Interviewer: The surface this binder covers is made of a short stretch of helix, a proline-rich loop, and nearby strands and loops. It belongs to a bacterial DUF4329 domain-containing protein, and the binder is a nanobody.

The target sequence is: MLAALTLIALSLLLHGPTATLPPQSEHAAALQWLARAQRLSFATDREYCGYLGRTAEGEIGFTQMQRGGHDGCTPLLPDTGLKLIASMHTHGAYDPDVPAEFPTALDIASDAREGVNGYISTPGGRLWYVDGTAQVAIQLCGLGCMPQDPAFHAGDDGPIRMTYSRAQLLRLEASH

The starting nanobody is: EVQLVESGGGLVQAGGSLRLSCVASGITSSGRLAAWYRQPPGNERDWVATIYGDLPIYADSVKGRFTVSRDNAKNTLYLQMNSLEPEDTATYYCWDAQAKIWGQGTLVTVSS

Co-folded model of the target and the binder:
């Protein structure tokens, strides 16, 4: 008991609060889904969204992909039979006036409130993972990893970090 | 203490090869997300490659020339760089998602 509690406390001191990364199969499924959604986003100048989950048989499943607006997308909730794991959405087509290369605080807050994690792809082709419990976003891969908008120009959003907490994003958005 | 130490950088002529290593200590990197980034002189860090479990993913500019791999027994991430071009000149950094840390970097200079 005491030795186990000591080891747990030491692990927290050495690592701090960190995002729990998804299983590799979940990541691969989200990547393929979002690659299709990216191309639709660039063709229509819209966000696209859905949920990733598991069926009663334990297989990965998805909700129907939804077309959103220029700056938002509300995925459909599934009927009974899909246990939600993560939301997925694109940040639309490139717009030099919109800081779309990283998540918003609302992206994290929405996932936290729903008790899910999240995947977000950006016009530059970055892929982000949101740990809804820790309320932290982590860049899984950088520019050009996902399909990139042909109109994309790097640098318009300033320096892009490898991680963002919801609190950090709130501060950035308030200082706009 | 958690540390990442890159090595293997140096001066190489265009068309040459280098193998970079990133040794992790104080953490287990097995099955975790790790990445290589590079910072060309006077520019921001650019993503090069990610390895997540057994899944490598590459930037378009390096596909077919670079290979990322991992030796879990040695807690070491590798970047094999072939057919190097002057545009590959940069300081190369490894990054570990669990620890949220960067290494100190290793300089690669590719001369024409």
């Amino acid at each position: 008991m005491l030795a186990a509690l000591t080891l747990i406390a030491l692990s927290l001191l050495l690592h701090g609060p960190t995002a729990t990364l998804p299983p590799q199969s979940e990541h691969a499924a989200a990547l393929q889904w979002l690659a299709r959604a990216q191309r639709l986003s660039f063709a229509t100048d819209r966000e696209y969204c859905g949920y990733l989950g598991r069926t009663a048989e334990g297989e990965i499943g998805f909700t129907q992909m939804q077309r959103g607006g220029h700056d938002g997308c509300t995925p459909l909730l599934p009927d009974t039979g899909l246990k939600l794991i993560a939301s997925m959405h694109t940040h639309g087509a490139y717009d030099p006036d919109v800081p779309a290369e990283f998540p918003t605080a609302l992206d994290i807050a929405s996932d936290a409130r729903e008790g899910v994690n999240g995947y977000i792809s950006t016009p530059g082709g970055r892929l982000w993972y949101v740990d809804g419990t820790a309320q932290v976003a982590i860049q899984l891969c950088g520019l050009g990893c996902m399909p990139q908008d042909p109109a994309f120009h790097a640098g318009d959003d300033g320096p892009i970090r490898m991680t963002y907490s919801r609190a950090q994003l709130l501060r950035l958005e308030a200082s706009h | 203490e958690v540390q990442l130490v890159e090595s293997g950088g140096g001066l190489v002529q265009a068309g040459g090869s280098l193998r970079l290593s990133c040794v992790a200590s104080g953490i287990t990197s097995s099955g975790r997300l790790a990445a290589w980034y590079r910072q060309p002189p006077g520019n921001e860090r650019d993503w090069v490659a990610t390895i997540y479990g057994d899944l490598p993913i590459y930037a378009d500019s390096v596909k077919g020339r670079f290979t990322v791999s991992r030796d879990n027994a040695k807690n070491t991430l590798y970047l094999q760089m072939n057919s190097l071009e002057p545009e590959d000149t940069a300081t190369y950094y490894c990054w570990d998602a669990q620890a949220k840390i960067w290494g100190q970097g290793t300089l690669v200079t590719v001369s024409s």

How should I read your answers?

Designer: Every structure and every effect on binding comes from computation, with no experimental measurement behind it. Numbering runs sequentially along each chain, with no antibody scheme.

Interviewer: The first trial is Q98K in the binder's CDR3, where the glutamine only grazes target T18. Should I expect it to boost binding?

Designer: No, expect a decline. The variant has no reliable pose, and so faint a starting contact doesn't explain the loss.

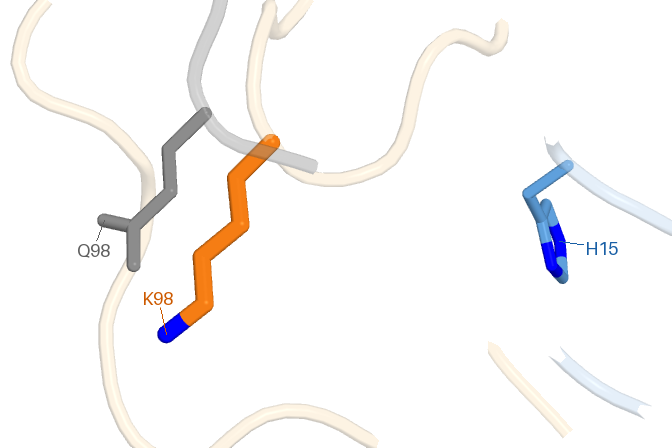
Q98K near target H15, with the old side chain gray, the new one orange and target residues blue. Throughout, dashed lines are the polar contacts of just the one model drawn; the text goes by what most predictions agree on, which may be fewer bonds.

Interviewer: Binder T50, in CDR2, hydrogen-bonds to the backbone of target L140. Could T50D give a tighter hold?

Designer: No, the predicted hold is looser, and the placement uncertain. A charged carboxylate may be a poor replacement for a small, neutral hydroxyl against that backbone.

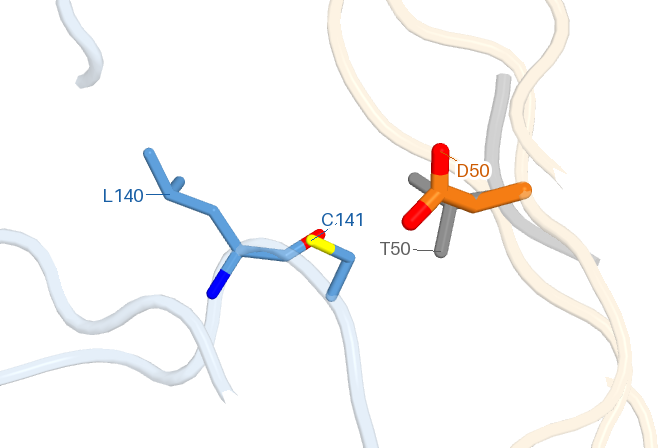
T50D beside target L140 and C141.

Interviewer: In CDR3, K100 rests against target T163. Tell me what K100Q does to affinity.

Designer: It raises predicted affinity, so this becomes the current lead. Glutamine keeps the T163 contact. Perhaps a shorter, neutral side chain sits more comfortably there, though the contacts don't show why.

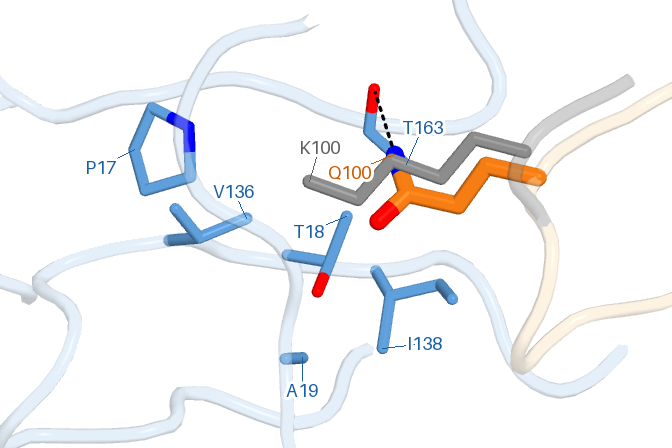
K100Q with target T18, I138 and T163.

Interviewer: Next come W95L and A97F together, both in CDR3. W95 packs against target I138 and M162, while A97 brushes L21 and I138. Do they help or hurt?

Designer: They hurt predicted binding badly, leaving no dependable pose. Leucine may leave a gap, or phenylalanine may crowd its neighbours. This trial can't separate the two.

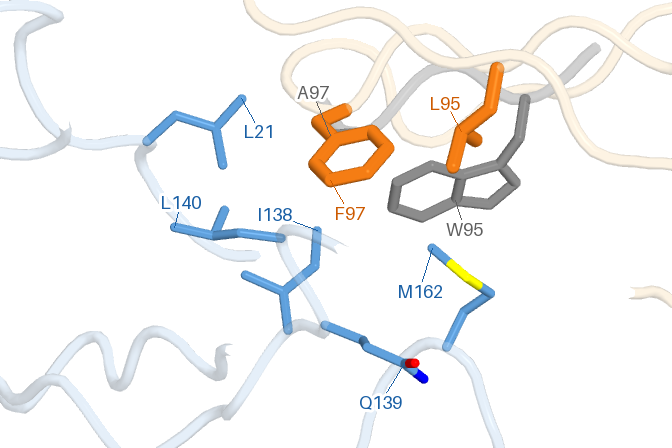
W95L and A97F among target L21, I138 and M162.

Interviewer: Back to T50 and its bond to the target's L140 backbone. Give me a call on T50V: keep, cut, or indifferent?

Designer: Cut; modelled binding worsens sharply, with no trustworthy pose. Valine has nearly threonine's shape but lacks its hydroxyl, which suggests the hydrogen bond matters.

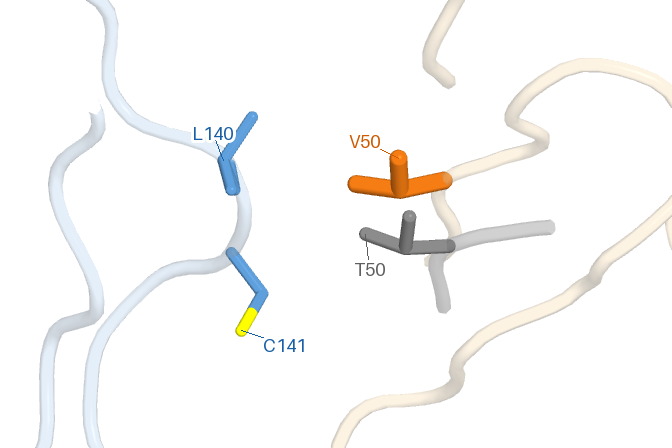
T50V beside target L140 and C141.

Interviewer: If T50F replaced that same hydrogen-bonding threonine, would it be worth keeping?

Designer: No, predicted binding falls steeply and the binder finds no clear placement. Phenylalanine cannot make the bond, and its ring probably needs more room.

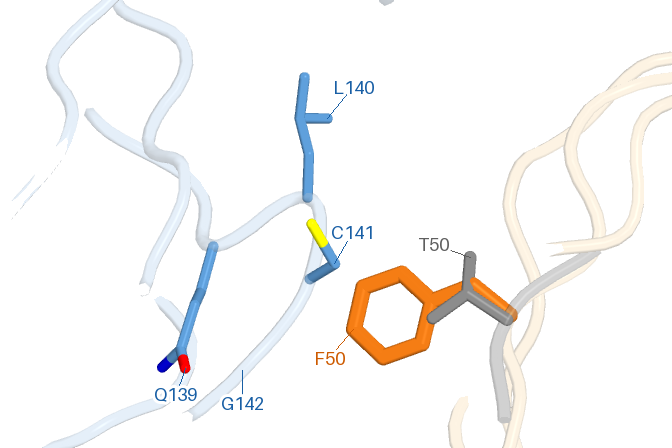
T50F with target Q139 through G142.

Interviewer: Should I expect a boost from W95F, at the tryptophan lying on target I138 and M162?

Designer: No, expect a decline. Phenylalanine still packs against M162 but loses I138, probably because a single ring covers less of this hydrophobic patch.

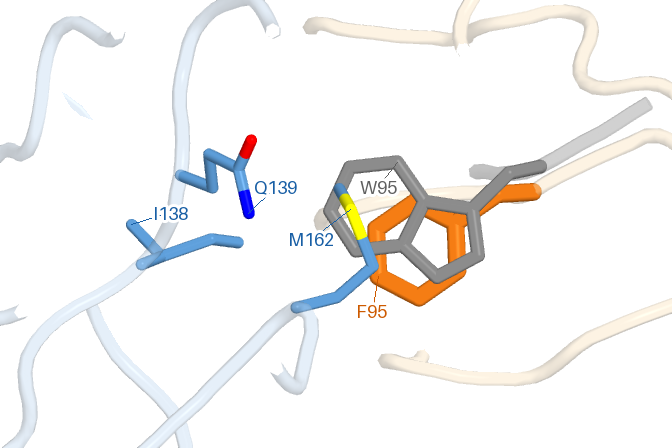
W95F with target I138, Q139 and M162.

Interviewer: Could W95M, at the same I138 and M162 contact, tighten the hold?

Designer: No, the computed hold is much looser, and the pose unresolved. Methionine is hydrophobic, but its flexible chain may be no substitute for a broad, flat ring.

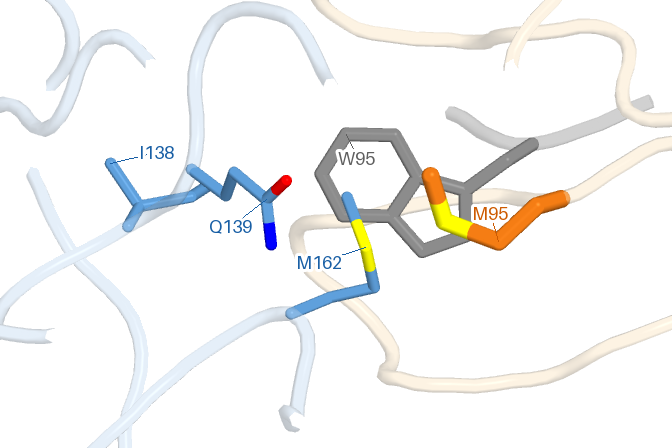
W95M with target I138, Q139 and M162.

Interviewer: Tell me what T50M plus W95F does to affinity. These residues currently supply the L140 bond and the packing on I138 and M162.

Designer: It lowers predicted affinity greatly, with no credible pose. W95F alone costs less, so losing the hydroxyl at position 50 probably adds to the damage.

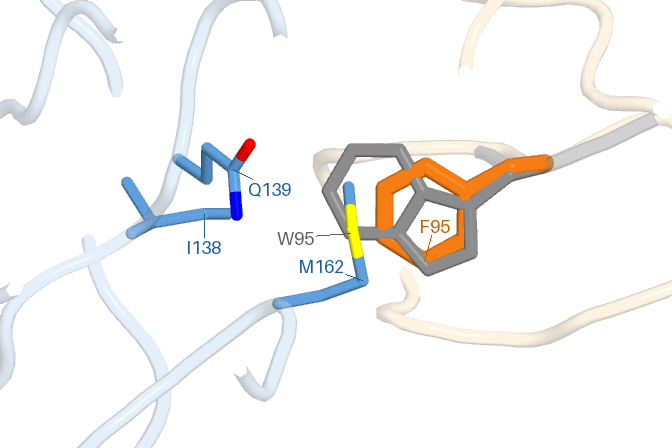
W95F near target I138, Q139 and M162, with the variant laid onto the earlier design's pose.

Interviewer: G53, in CDR2, makes only glancing contact with target Q24. Does G53L help or hurt?

Designer: It hurts in the prediction, even though leucine now packs against Q24. The contacts don't explain that, but the loop may need glycine's backbone freedom.

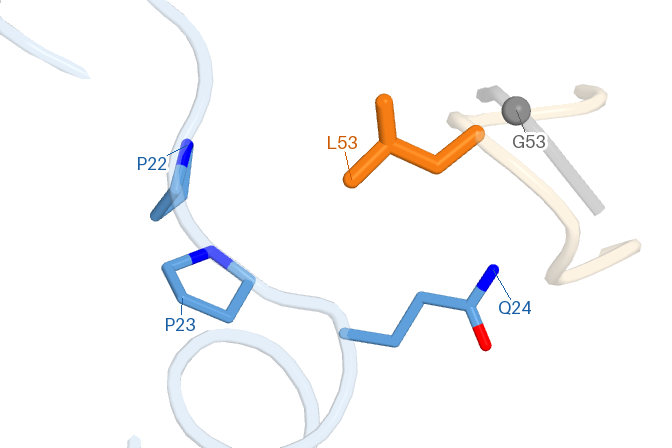
G53L beside target P22, P23 and Q24, with the old binder laid onto the new pose.

Interviewer: What is your call on W95I, again at the contact with target I138 and M162?

Designer: Cut; expected binding is far worse, and no convincing pose emerges. Like methionine, isoleucine lacks a ring, so hydrophobicity alone seems insufficient here.

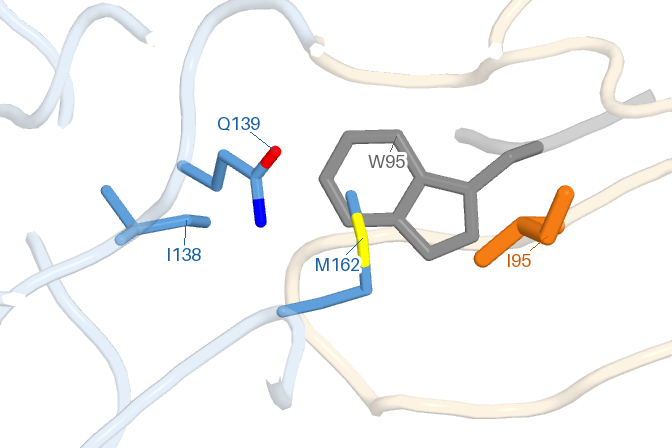
W95I with target I138, Q139 and M162.

Interviewer: The current lead's Q100 leans on target T163. Would Q100H be worth keeping?

Designer: No, predicted binding declines. Yet histidine keeps T163, packs against P17 and T18, and hydrogen-bonds to the P17 backbone. The loss is unexplained, and it shows that added contacts need not improve a design.

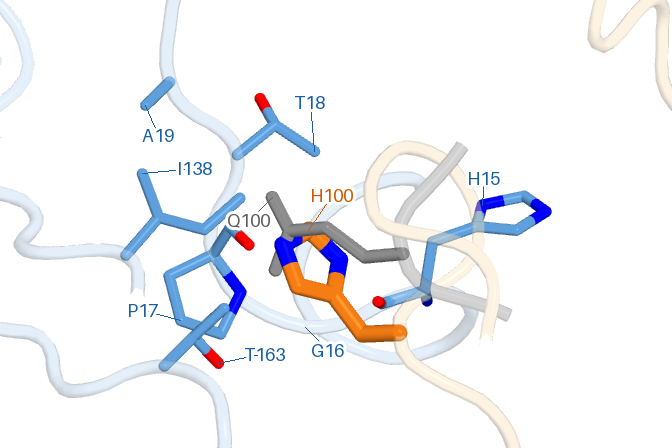
Q100H with target P17, T18 and T163.

Interviewer: Now Y52H with D54T, in CDR2. Y52 hydrogen-bonds to the target's P22 backbone and packs against P22, Q24 and H27, while D54 hydrogen-bonds to Q24. Should I expect a boost?

Designer: Yes, a large boost is predicted, making this the current lead. H52 keeps the tyrosine's contacts and adds a hydrogen bond to H27. T54 bonds to Q24 through both backbone and side chain. Binder L55 also gains packing on target H27 and A28, and binder I57 on L31. The pair may let CDR2 settle closer to the helix, but neither substitution can take the credit alone.

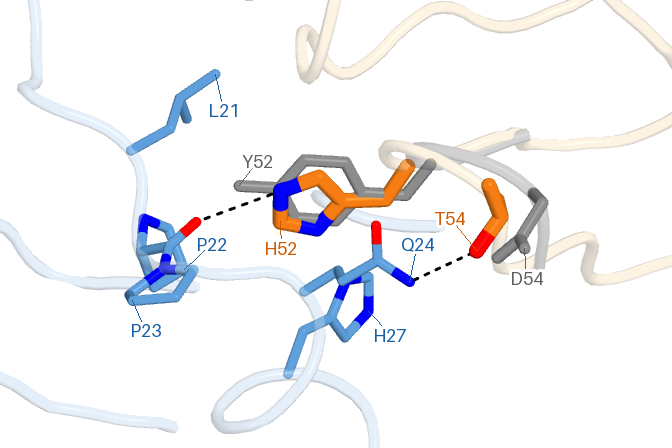
Y52H and D54T with target P22, Q24 and H27.

Interviewer: On this lead, Q98 lightly touches target T18, A19 and L21. Could Q98K tighten the hold here?

Designer: No, the predicted hold stays similar, so Q98 stays. Lysine just skims T18. Binder L33 gains contact with L21 and I57 with H27, while A97 loses L21 and Q100 loses T18. Those shifts may cancel. Given the earlier decline, this substitution's effect seems to depend on the rest of the binder.

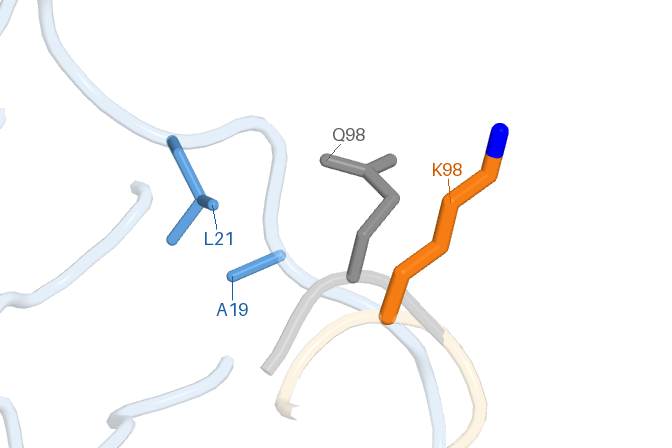
Q98K near target A19 and L21.

Interviewer: L33, in CDR1, packs against target L140, and T54 has its two bonds to Q24. What does L33R with T54A do to affinity?

Designer: It lowers computed affinity severely, and the pose becomes unreliable. Arginine would bring charge to a hydrophobic contact, and alanine has no hydroxyl for Q24. Either or both could be responsible.

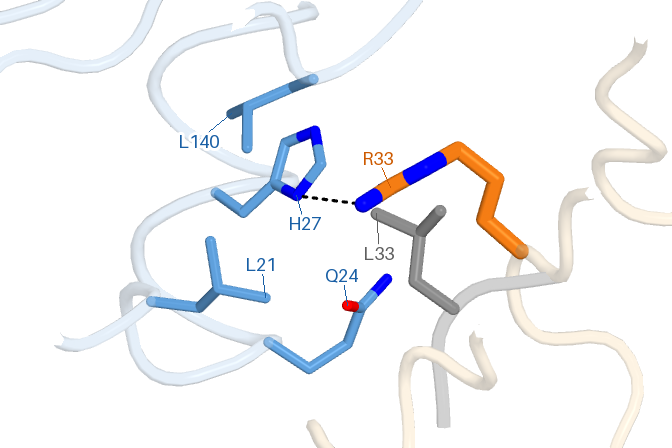
L33R among target L21, Q24, H27 and L140.

Interviewer: H52 bonds to target H27 and the P22 backbone, and packs against P22, Q24 and H27. Does H52N help or hurt?

Designer: It helps predicted binding and becomes the current lead. Asparagine keeps both hydrogen bonds and the Q24 packing, giving up the rest. Binder L33 gains contact with P22 and I57 with H27, while Q100 loses T18. A compact polar group apparently does the job without a ring, perhaps leaving its neighbours more room.

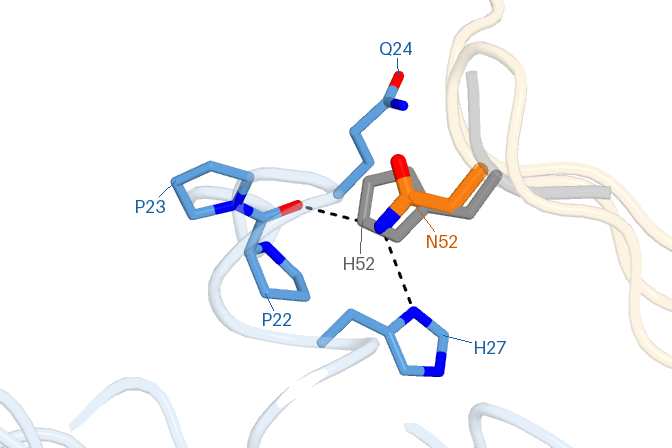
H52N with target P22, Q24 and H27.

Interviewer: Which design comes out best overall?

Designer: That one, carrying Y52N, D54T and K100Q relative to the start. Its predicted binding is far better, and its interface is modelled with confidence.

Its sequence is: EVQLVESGGGLVQAGGSLRLSCVASGITSSGRLAAWYRQPPGNERDWVATINGTLPIYADSVKGRFTVSRDNAKNTLYLQMNSLEPEDTATYYCWDAQAQIWGQGTLVTVSS

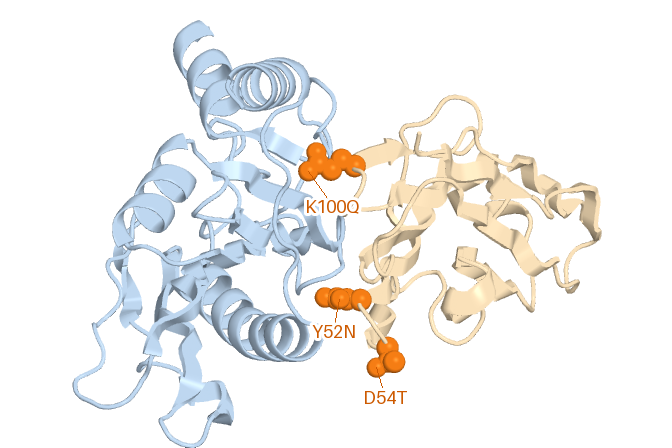
The final complex, with the target pale blue, the binder pale orange and the side chains that differ from the start as orange spheres.

Interviewer: So what does this target want from a binder?

Designer: The predictions favor compact, neutral hydrogen-bonding residues in CDR2: T50 for the target's L140 backbone, N52 for H27 and the P22 backbone, and T54 for Q24, although T54 is never tested alone. In CDR3 they favor glutamine at position 100, against T163, and tryptophan at 95. W95 packs only against M162 in the final model, but every replacement tried fares worse, with phenylalanine the least harmful.

Hydrophobic packing completes the modelled interface. Binder L33 lies on target L21, P22 and L140, A97 on L21, and L55 and I57 on the helix. Framework Y37 and W102 meet M162, and W47 covers C141, G142 and C145, though these three go untested.

The predictions argue against charged or hydrophobic replacements for T50, smaller side chains at 95, leucine at 53, histidine at 100, and L33R combined with T54A. They give no reason to put lysine at 98.